# Reshaping a nanobody against YoeB

A tryptophan projects from a helix of the putative bacterial mRNA interferase YoeB, offering a broad ring for packing and an NH group for hydrogen bonding. Around it lie hydrophobic side chains, interspersed with polar and charged ones. The binder directed at this site is a nanobody of 121 residues.

Target sequence: MKIVFNERAWQEYMFWVSNDKMIVKKINELIKDIIKDPYSGIGKPEKLKYDKKDLYSRRINLEHRLVYHIENNNLIITSCKYHYNKE

Starting nanobody: QVQLVESGGGLVQAGGSLRLSCAASGRTFSILFMGWFRQAPGKEREFVAVVNWDTGSTDYAHSVKGRFTISRDNAKNTVYLQMNSLKPEDTAVYYCAVLVNLGDAGLALYWGQGTQVTVSS

Here is the predicted structure of the unmutated complex.
Amino acid sequence: MKIVFNERAWQEYMFWVSNDKMIVKKINELIKDIIKDPYSGIGKPEKLKYDKKDLYSRRINLEHRLVYHIENNNLIITSCKYHYNKE
Amino acid sequence: QVQLVESGGGLVQAGGSLRLSCAASGRTFSILFMGWFRQAPGKEREFVAVVNWDTGSTDYAHSVKGRFTISRDNAKNTVYLQMNSLKPEDTAVYYCAVLVNLGDAGLALYWGQGTQVTVSS
Repeated sequence: MKIVFNERAWQEYMFWVSNDKMIVKKINELIKDIIKDPYSGIGKPEKLKYDKKDLYSRRINLEHRLVYHIENNNLIITSCKYHYNKE
Repeated sequence: QVQLVESGGGLVQAGGSLRLSCAASGRTFSILFMGWFRQAPGKEREFVAVVNWDTGSTDYAHSVKGRFTISRDNAKNTVYLQMNSLKPEDTAVYYCAVLVNLGDAGLALYWGQGTQVTVSS
């Protein structure tokens, strides 16, 4: 399965590399688990939206979520900072 | 596992240039991102430049835009940082970093040992 970071996710991942190695380690653990089973596992998988794409999230910590979807056997990471909903 | 070999650091006068290189080697892996960070004495490690291995897109810290250029050689799993118009504030240990996909082992972030860049005024 190919792993793709979109523009937002890429910038957020680089922010974590500079600012918090423990969050980077957690993100990498979550991605490894998603590759095994995209829809169940660690980090409390949750389906988010279905009006555009079937987005899922995993908990990085209290504040931050890894948001992703599967498209054509690619794992697309869309964000990895802040909570999915903007409220 | 992946090893990173950095080279190209040294002492240079302000206004000068250096070119850093970093080669990734090891068992089967695929590179997602490869790039450079730096750490000056008493400061946090900071992002400098990175290349997305799949798309070739690059990104730079604001403080180095227009002066530094990141490039790659896909065949050699090697990234380069051309540093022009160097300033004393660029003095730091420069670290190569690579994010790789190890297959069943998942993602791993590897760091080089660092190479010293010293810019004299």

All structures and binding effects described here come from computation, and none has been measured. Residues are numbered sequentially along each chain, without an antibody numbering scheme.

In the starting model, the nanobody's F33 and V50 cover that tryptophan, W10, and the target's M14. Its F37, L109 and W111 gather around target V17, while L32, D54 and L107 reach the target's N-terminal segment. Each round alters the template, meaning the best design so far, and is judged against it.

## Round 1: L107→Y

Binder L107, in CDR3, rests against the target's I3, N28 and I31. The tyrosine variant is predicted to perform far worse than the template, and no reliable bound arrangement emerges. This spot between a strand and a helix probably cannot accommodate a rigid ring with a polar tip. Leucine stays.

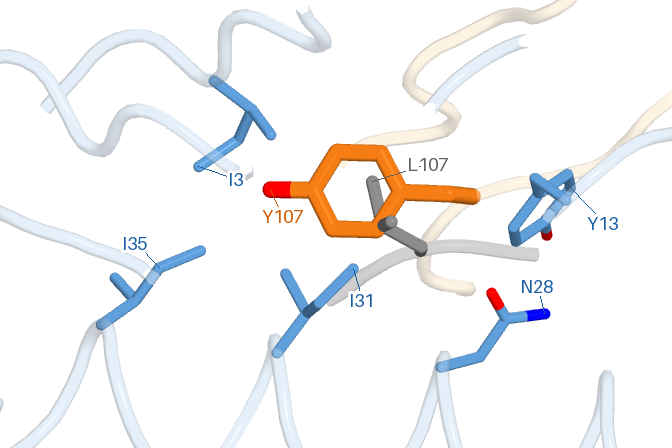
L107→Y beside target I3, Y13, N28, I31 and I35, with the old side chain in gray, the new one in orange and target residues in blue. Each close-up shows one of several predicted models, with close polar atoms joined by dashes; the text goes by what most predictions agree on, which may be fewer bonds.

## Round 2: A108→K

A108, also in CDR3, has no lasting contact with the target. In the prediction, lysine seems to help binding, and it enters the template. K108 finds no steady partner either, and binder F33 loses its packing against target W10, so the contacts do not explain the gain.

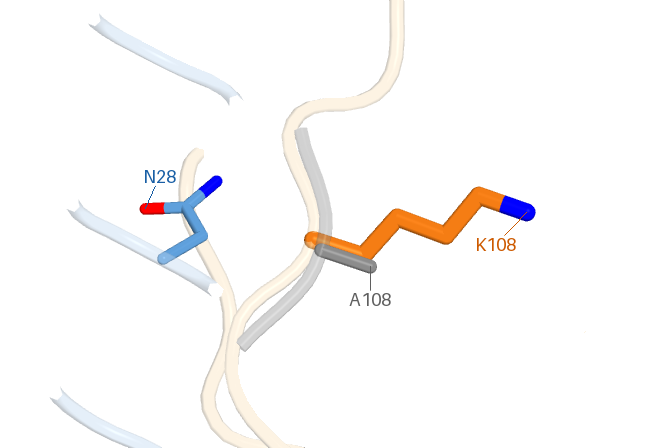
A108→K, shown with target N28.

## Round 3: D54→R

D54 in CDR2 forms a salt bridge with the target's K2. Predicted binding with arginine worsens, and aspartate is retained. R54 lies against target V4 but brings a positive charge close to K2. Exchanging attraction for repulsion likely costs more than the new packing returns.

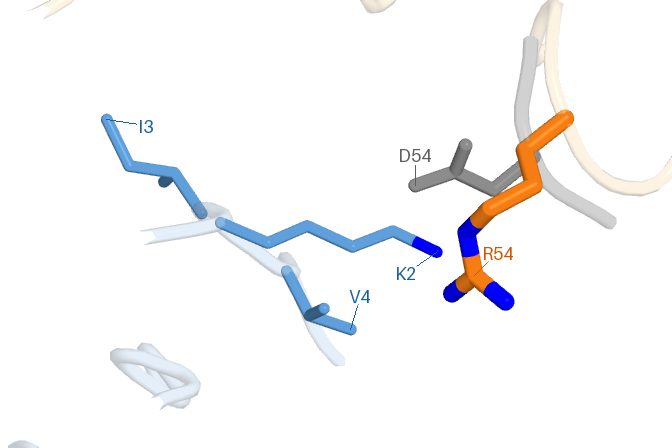
D54→R, shown with target K2, I3 and V4.

## Round 4: L32→K/D54→R/L109→I

L32 in CDR1 touches target I3 and F5, D54 pairs with target K2, and L109 in CDR3 meets target V17. For this combination, computed binding is far lower, and the template stands. The variant has no dependable position on the target. The charge reversal is already unfavorable alone; a lysine beside hydrophobic residues or a β-branched isoleucine may add to the damage, but their shares cannot be separated.

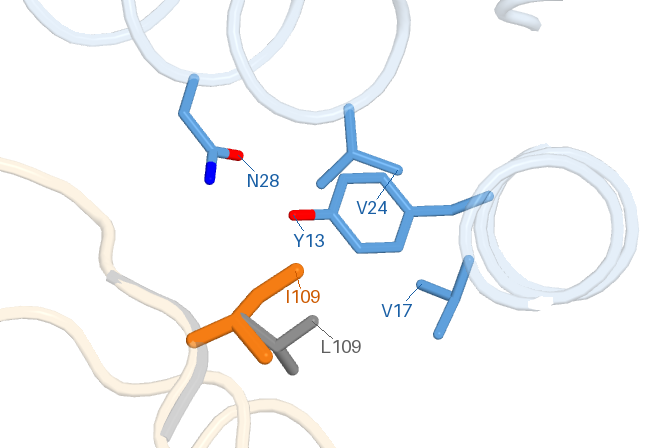
L109→I with target Y13, V17, V24 and N28, the variant overlaid on the template's pose.

## Round 5: L99→M

L99 in CDR3 sits against the target's F5 and Y13. Methionine is a large predicted loss for binding and is set aside. M99 keeps the contact with Y13 but loses F5. Compact, branched leucine plausibly fills the space beside these rings better than a flexible chain of similar hydrophobicity.

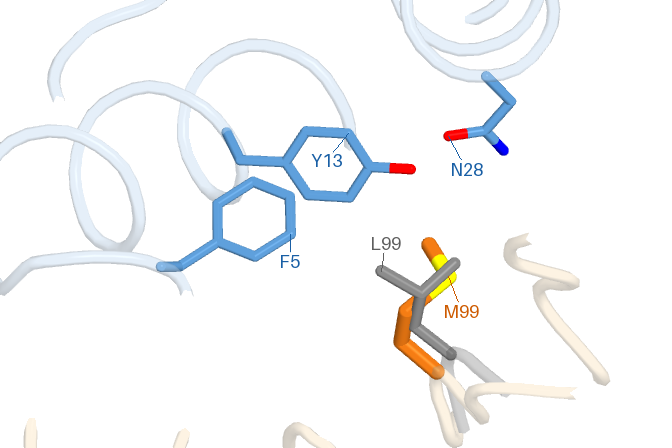
L99→M, shown with target F5, Y13 and N28.

## Round 6: T58→Y/D104→G/G106→L

T58 in CDR2 grazes target W10, while D104 and G106 in CDR3 brush target K32. This variant's modelled binding is weaker than that of the template, so none of its replacements is kept.

All three new residues remain marginal to the interface. Elsewhere, binder N52 gains a hydrogen bond to the backbone of target F5, and binder A105 meets target I35, but L107 loses target I3. Moving a glycine within CDR3 may reshape the loop at the expense of that packing.

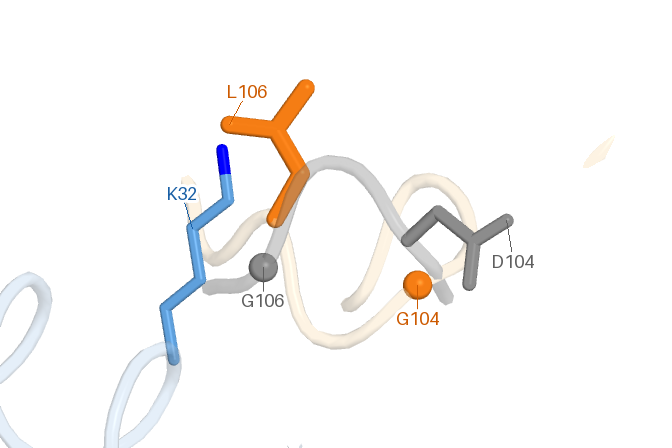
D104→G/G106→L, shown with target K32.

## Round 7: S57→N/D59→E/L109→F

In CDR2, S57 skims target W10 and D59 leans on it; in CDR3, L109 contacts target V17. The variant is predicted to perform worse than the template and is dropped.

N57 lightly touches target E7 and W10. E59 stays on W10 while approaching the like charge of E7. F109 spreads over target Y13, M14 and V17, and binder F33 picks up target F5 and W10. Broader contact evidently need not mean a better fit, although this round alone cannot say which replacement is responsible.

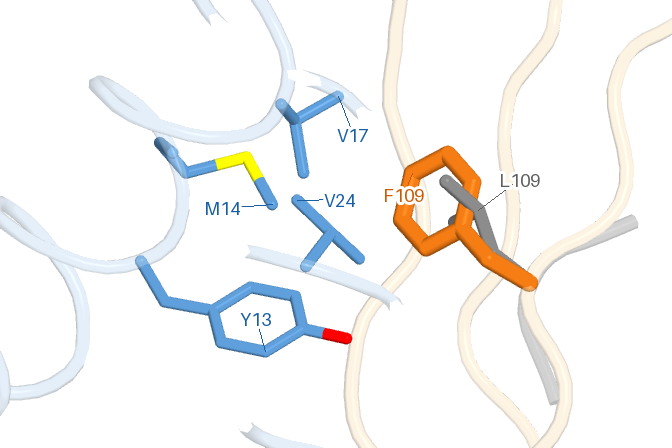
L109→F, shown with target Y13, M14, V17 and V24.

## Round 8: F33→L/S57→L/A105→Y

F33 in CDR1 lies on target Y13 and M14, whereas S57 and A105 only just reach target W10 and K32, respectively. Together the replacements seem to hurt predicted binding, leaving the template unchanged.

L33 touches W10 in place of Y13 and M14, and L57 and Y105 remain peripheral. Binder N52 gains a hydrogen bond to the backbone of target F5, but D54 loses its salt bridge to target K2. Removing the aromatic ring is a plausible cause, though it is not tested alone.

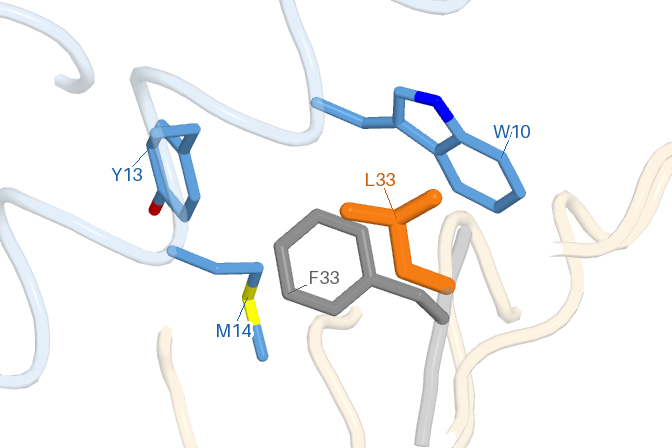
F33→L, shown with target W10, Y13 and M14.

## Round 9: N52→R

N52 in CDR2 rests on target W10. Computed binding with arginine improves, and R52 joins the template. It keeps the W10 contact and hydrogen-bonds to the backbone of target F5. Binder F33 also regains W10, although D54 loses its salt bridge to target K2. Arginine's length probably lets it lie along the tryptophan while its tip reaches polar partners.

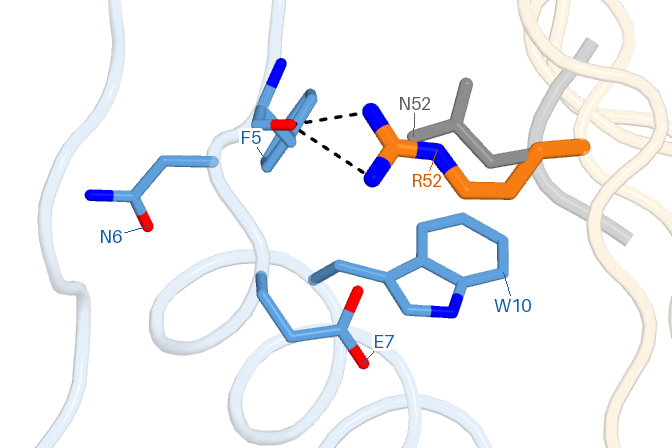
N52→R, shown with target F5, N6, E7 and W10.

## Round 10: R52→S

The template's R52 engages both W10 and the F5 backbone of the target. For serine, predicted binding is lower, so arginine remains. S52 still touches W10 but lacks the hydrogen bond. With both asparagine and serine trailing arginine, reach or positive charge appears useful here.

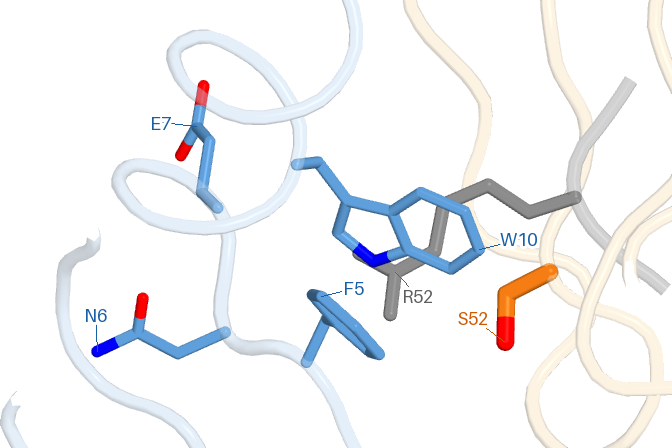
R52→S, shown with target F5, N6, E7 and W10.

## Round 11: L32→Y

L32 in CDR1 contacts the target's I3 and F5. Tyrosine is a loss for modelled binding and is not adopted. Y32 packs against target F5 and W10 and hydrogen-bonds to the F5 backbone, while giving up I3. Its ring may crowd a region that binder R52 already serves.

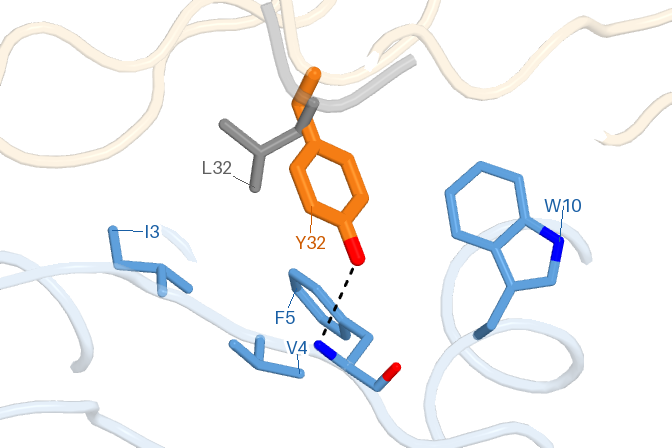
L32→Y, shown with target I3, V4, F5 and W10.

## Round 12: L109→F

L109, which rests on target V17, now changes by itself. The variant's expected binding is weaker than that of the template, and leucine is kept. F109 reaches target Y13, V17 and V24, but two framework contacts disappear: F37 with target S18, and W111 with V17. The larger ring seems to displace its neighbors, and it may also have contributed to the loss in round 7.

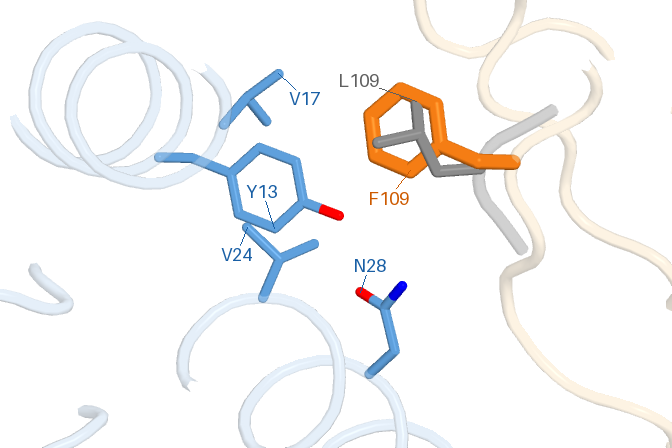
L109→F, shown with target Y13, V17, V24 and N28.

## Round 13: D59→E

In the current template, D59 of CDR2 makes only glancing contact with target Q11. The glutamate variant is predicted to perform better and becomes the template.

E59 packs against target W10 and hydrogen-bonds to both W10 and Q11. An extra methylene apparently brings the carboxylate within reach of these partners, outweighing its closeness to the negative E7 of the target. The same replacement belongs to the losing combination of round 7, on an earlier template, so a group's outcome is no verdict on each member.

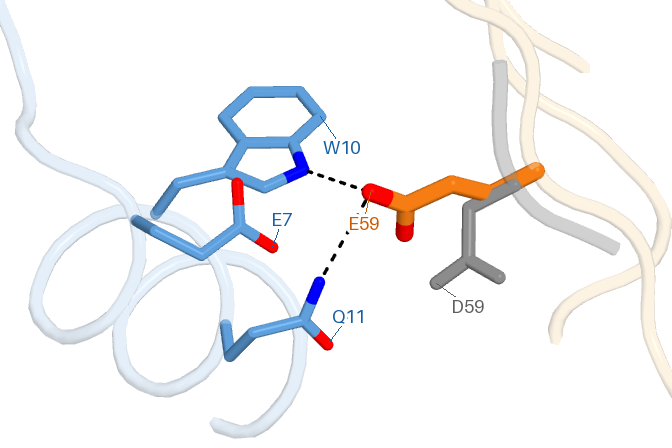
D59→E, shown with target E7, W10 and Q11.

## Round 14: L32→V/D54→E/D104→M

L32 touches target I3 and F5, D54 now lacks a steady partner, and D104 brushes target K32. The combination seems to help computed binding, and all three replacements are carried forward.

E54 restores the salt bridge to target K2, and M104 settles against target I35. V32 makes no lasting contact, while binder F33 loses target Y13 and L107 loses target N28. The longer acid and the new hydrophobic contact probably outweigh these losses, but no single replacement can take the credit.

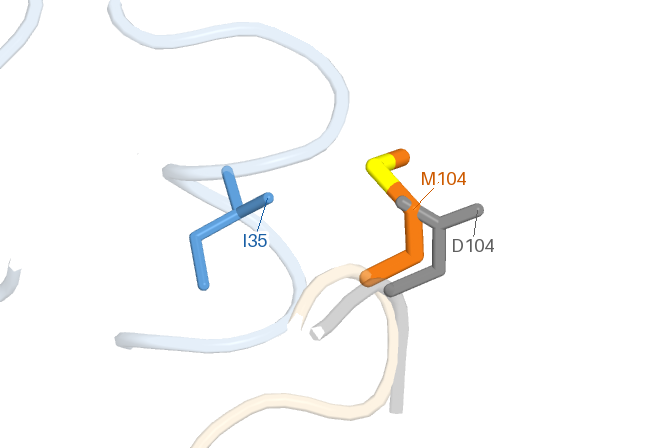
D104→M, shown with target I35.

## Round 15: F33→L/E54→A/L99→G

F33 covers target W10 and M14, E54 pairs with target K2, and L99 meets target Y13. For this variant, predicted binding is far lower, with no trustworthy complex to inspect, and the template is retained. Shrinking two hydrophobic side chains while deleting a salt bridge presumably removes too much support at once.

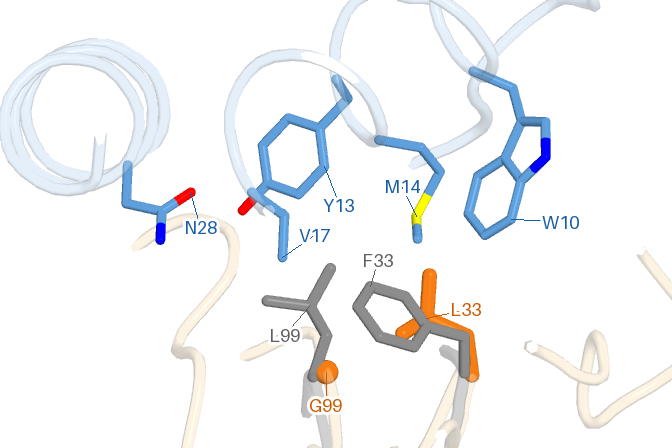
F33→L/L99→G with target W10, Y13, M14, V17 and N28, the variant overlaid on the template's pose.

## Round 16: L99→F

Binder L99 lies against target Y13. Phenylalanine is a large loss for predicted binding, so leucine stays. The nanobody can no longer be placed with confidence. Since methionine also fares badly, this position seems to require a particular shape as well as hydrophobicity.

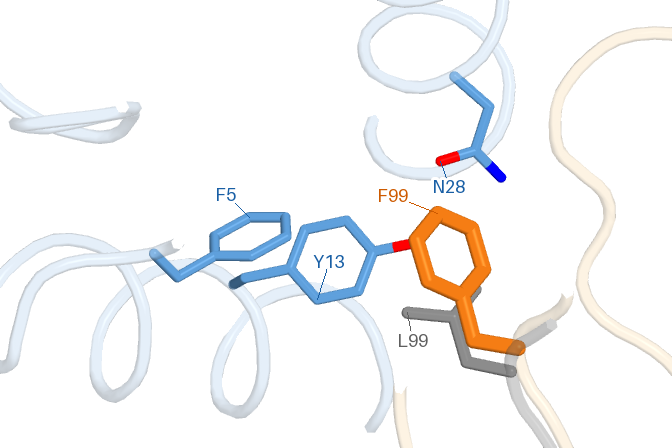
L99→F, shown with target F5, Y13 and N28.

## Round 17: E59→G

E59 hydrogen-bonds to target W10 and Q11 while sitting near target E7. The glycine variant's computed binding is weaker than that of the template, which keeps glutamate. G59 has no stable contact with the target. Relief from charge repulsion apparently does not repay the lost hydrogen bonds.

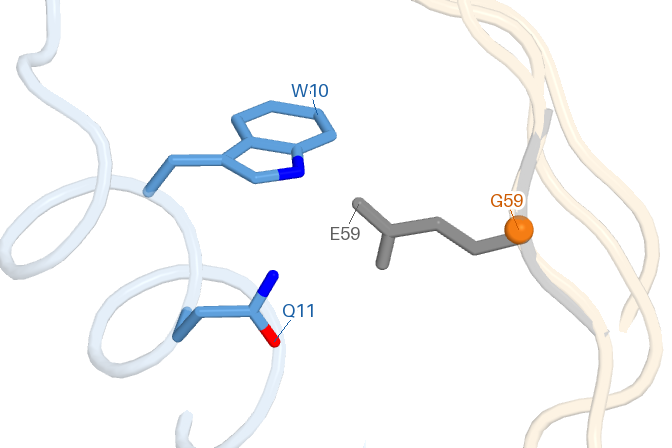
E59→G, shown with target W10 and Q11.

## Round 18: F33→P/E59→Y/L107→T

F33 rests on target W10 and M14, E59 bonds to target W10 and Q11, and L107 contacts target I3, F5 and I31. The variant is predicted to perform far worse than the template and is discarded. No convincing bound structure is available to explain why. Proline may distort CDR1, tyrosine removes the carboxylate, and threonine offers less hydrophobic surface; any of these could contribute.

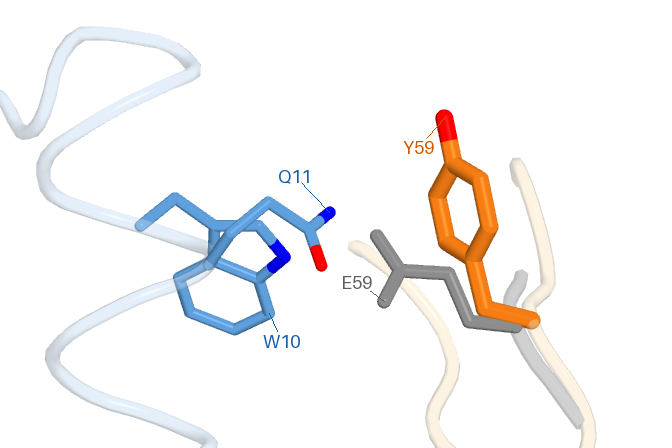
E59→Y with target W10 and Q11, the variant overlaid on the template's pose.

## The resulting design: L32→V/N52→R/D54→E/D59→E/D104→M/A108→K

The best design overall is the template established in round 14. It is predicted to bind far better than the starting nanobody, and its interface is modelled with confidence.

Final nanobody: QVQLVESGGGLVQAGGSLRLSCAASGRTFSIVFMGWFRQAPGKEREFVAVVRWETGSTEYAHSVKGRFTISRDNAKNTVYLQMNSLKPEDTAVYYCAVLVNLGMAGLKLYWGQGTQVTVSS

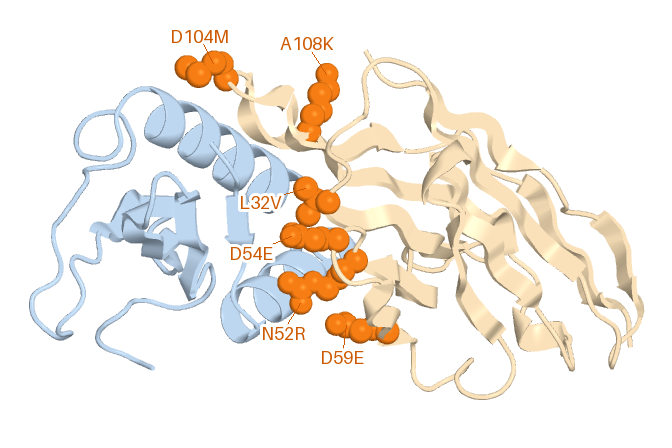
The final complex, with the target in pale blue, the binder in pale orange and side chains that differ from the start as orange spheres.

## What YoeB wants from a binder

The predictions favor a hydrophobic center with closely fitted side chains. Binder F33 and V50 cover target W10 and M14, with F47 also on M14, while F37, L109 and W111 surround target V17. Leucine is preferred over every alternative tried at binder position 99, against target Y13, and at 107, against target I3, F5 and I31.

Around this center, the predictions favor long, charged side chains in CDR2. Binder R52 lies on target W10 and, in the final model, forms a salt bridge with target E7 in place of its earlier backbone hydrogen bond. E59 reaches target W10 and Q11. Binder E54 opposite target K2 and M104 against target I35 are supported only as a set with V32, and K108 is favored without an evident contact.

The changes to avoid, by the same predictions, are aromatic rings at binder positions 32, 99, 107 and 109, methionine at 99, a positive charge at 54, and short side chains at 52 and 59. Added contact is no guarantee of better modelled binding: this site appears to want snug leucines at its center and longer reach toward its polar groups.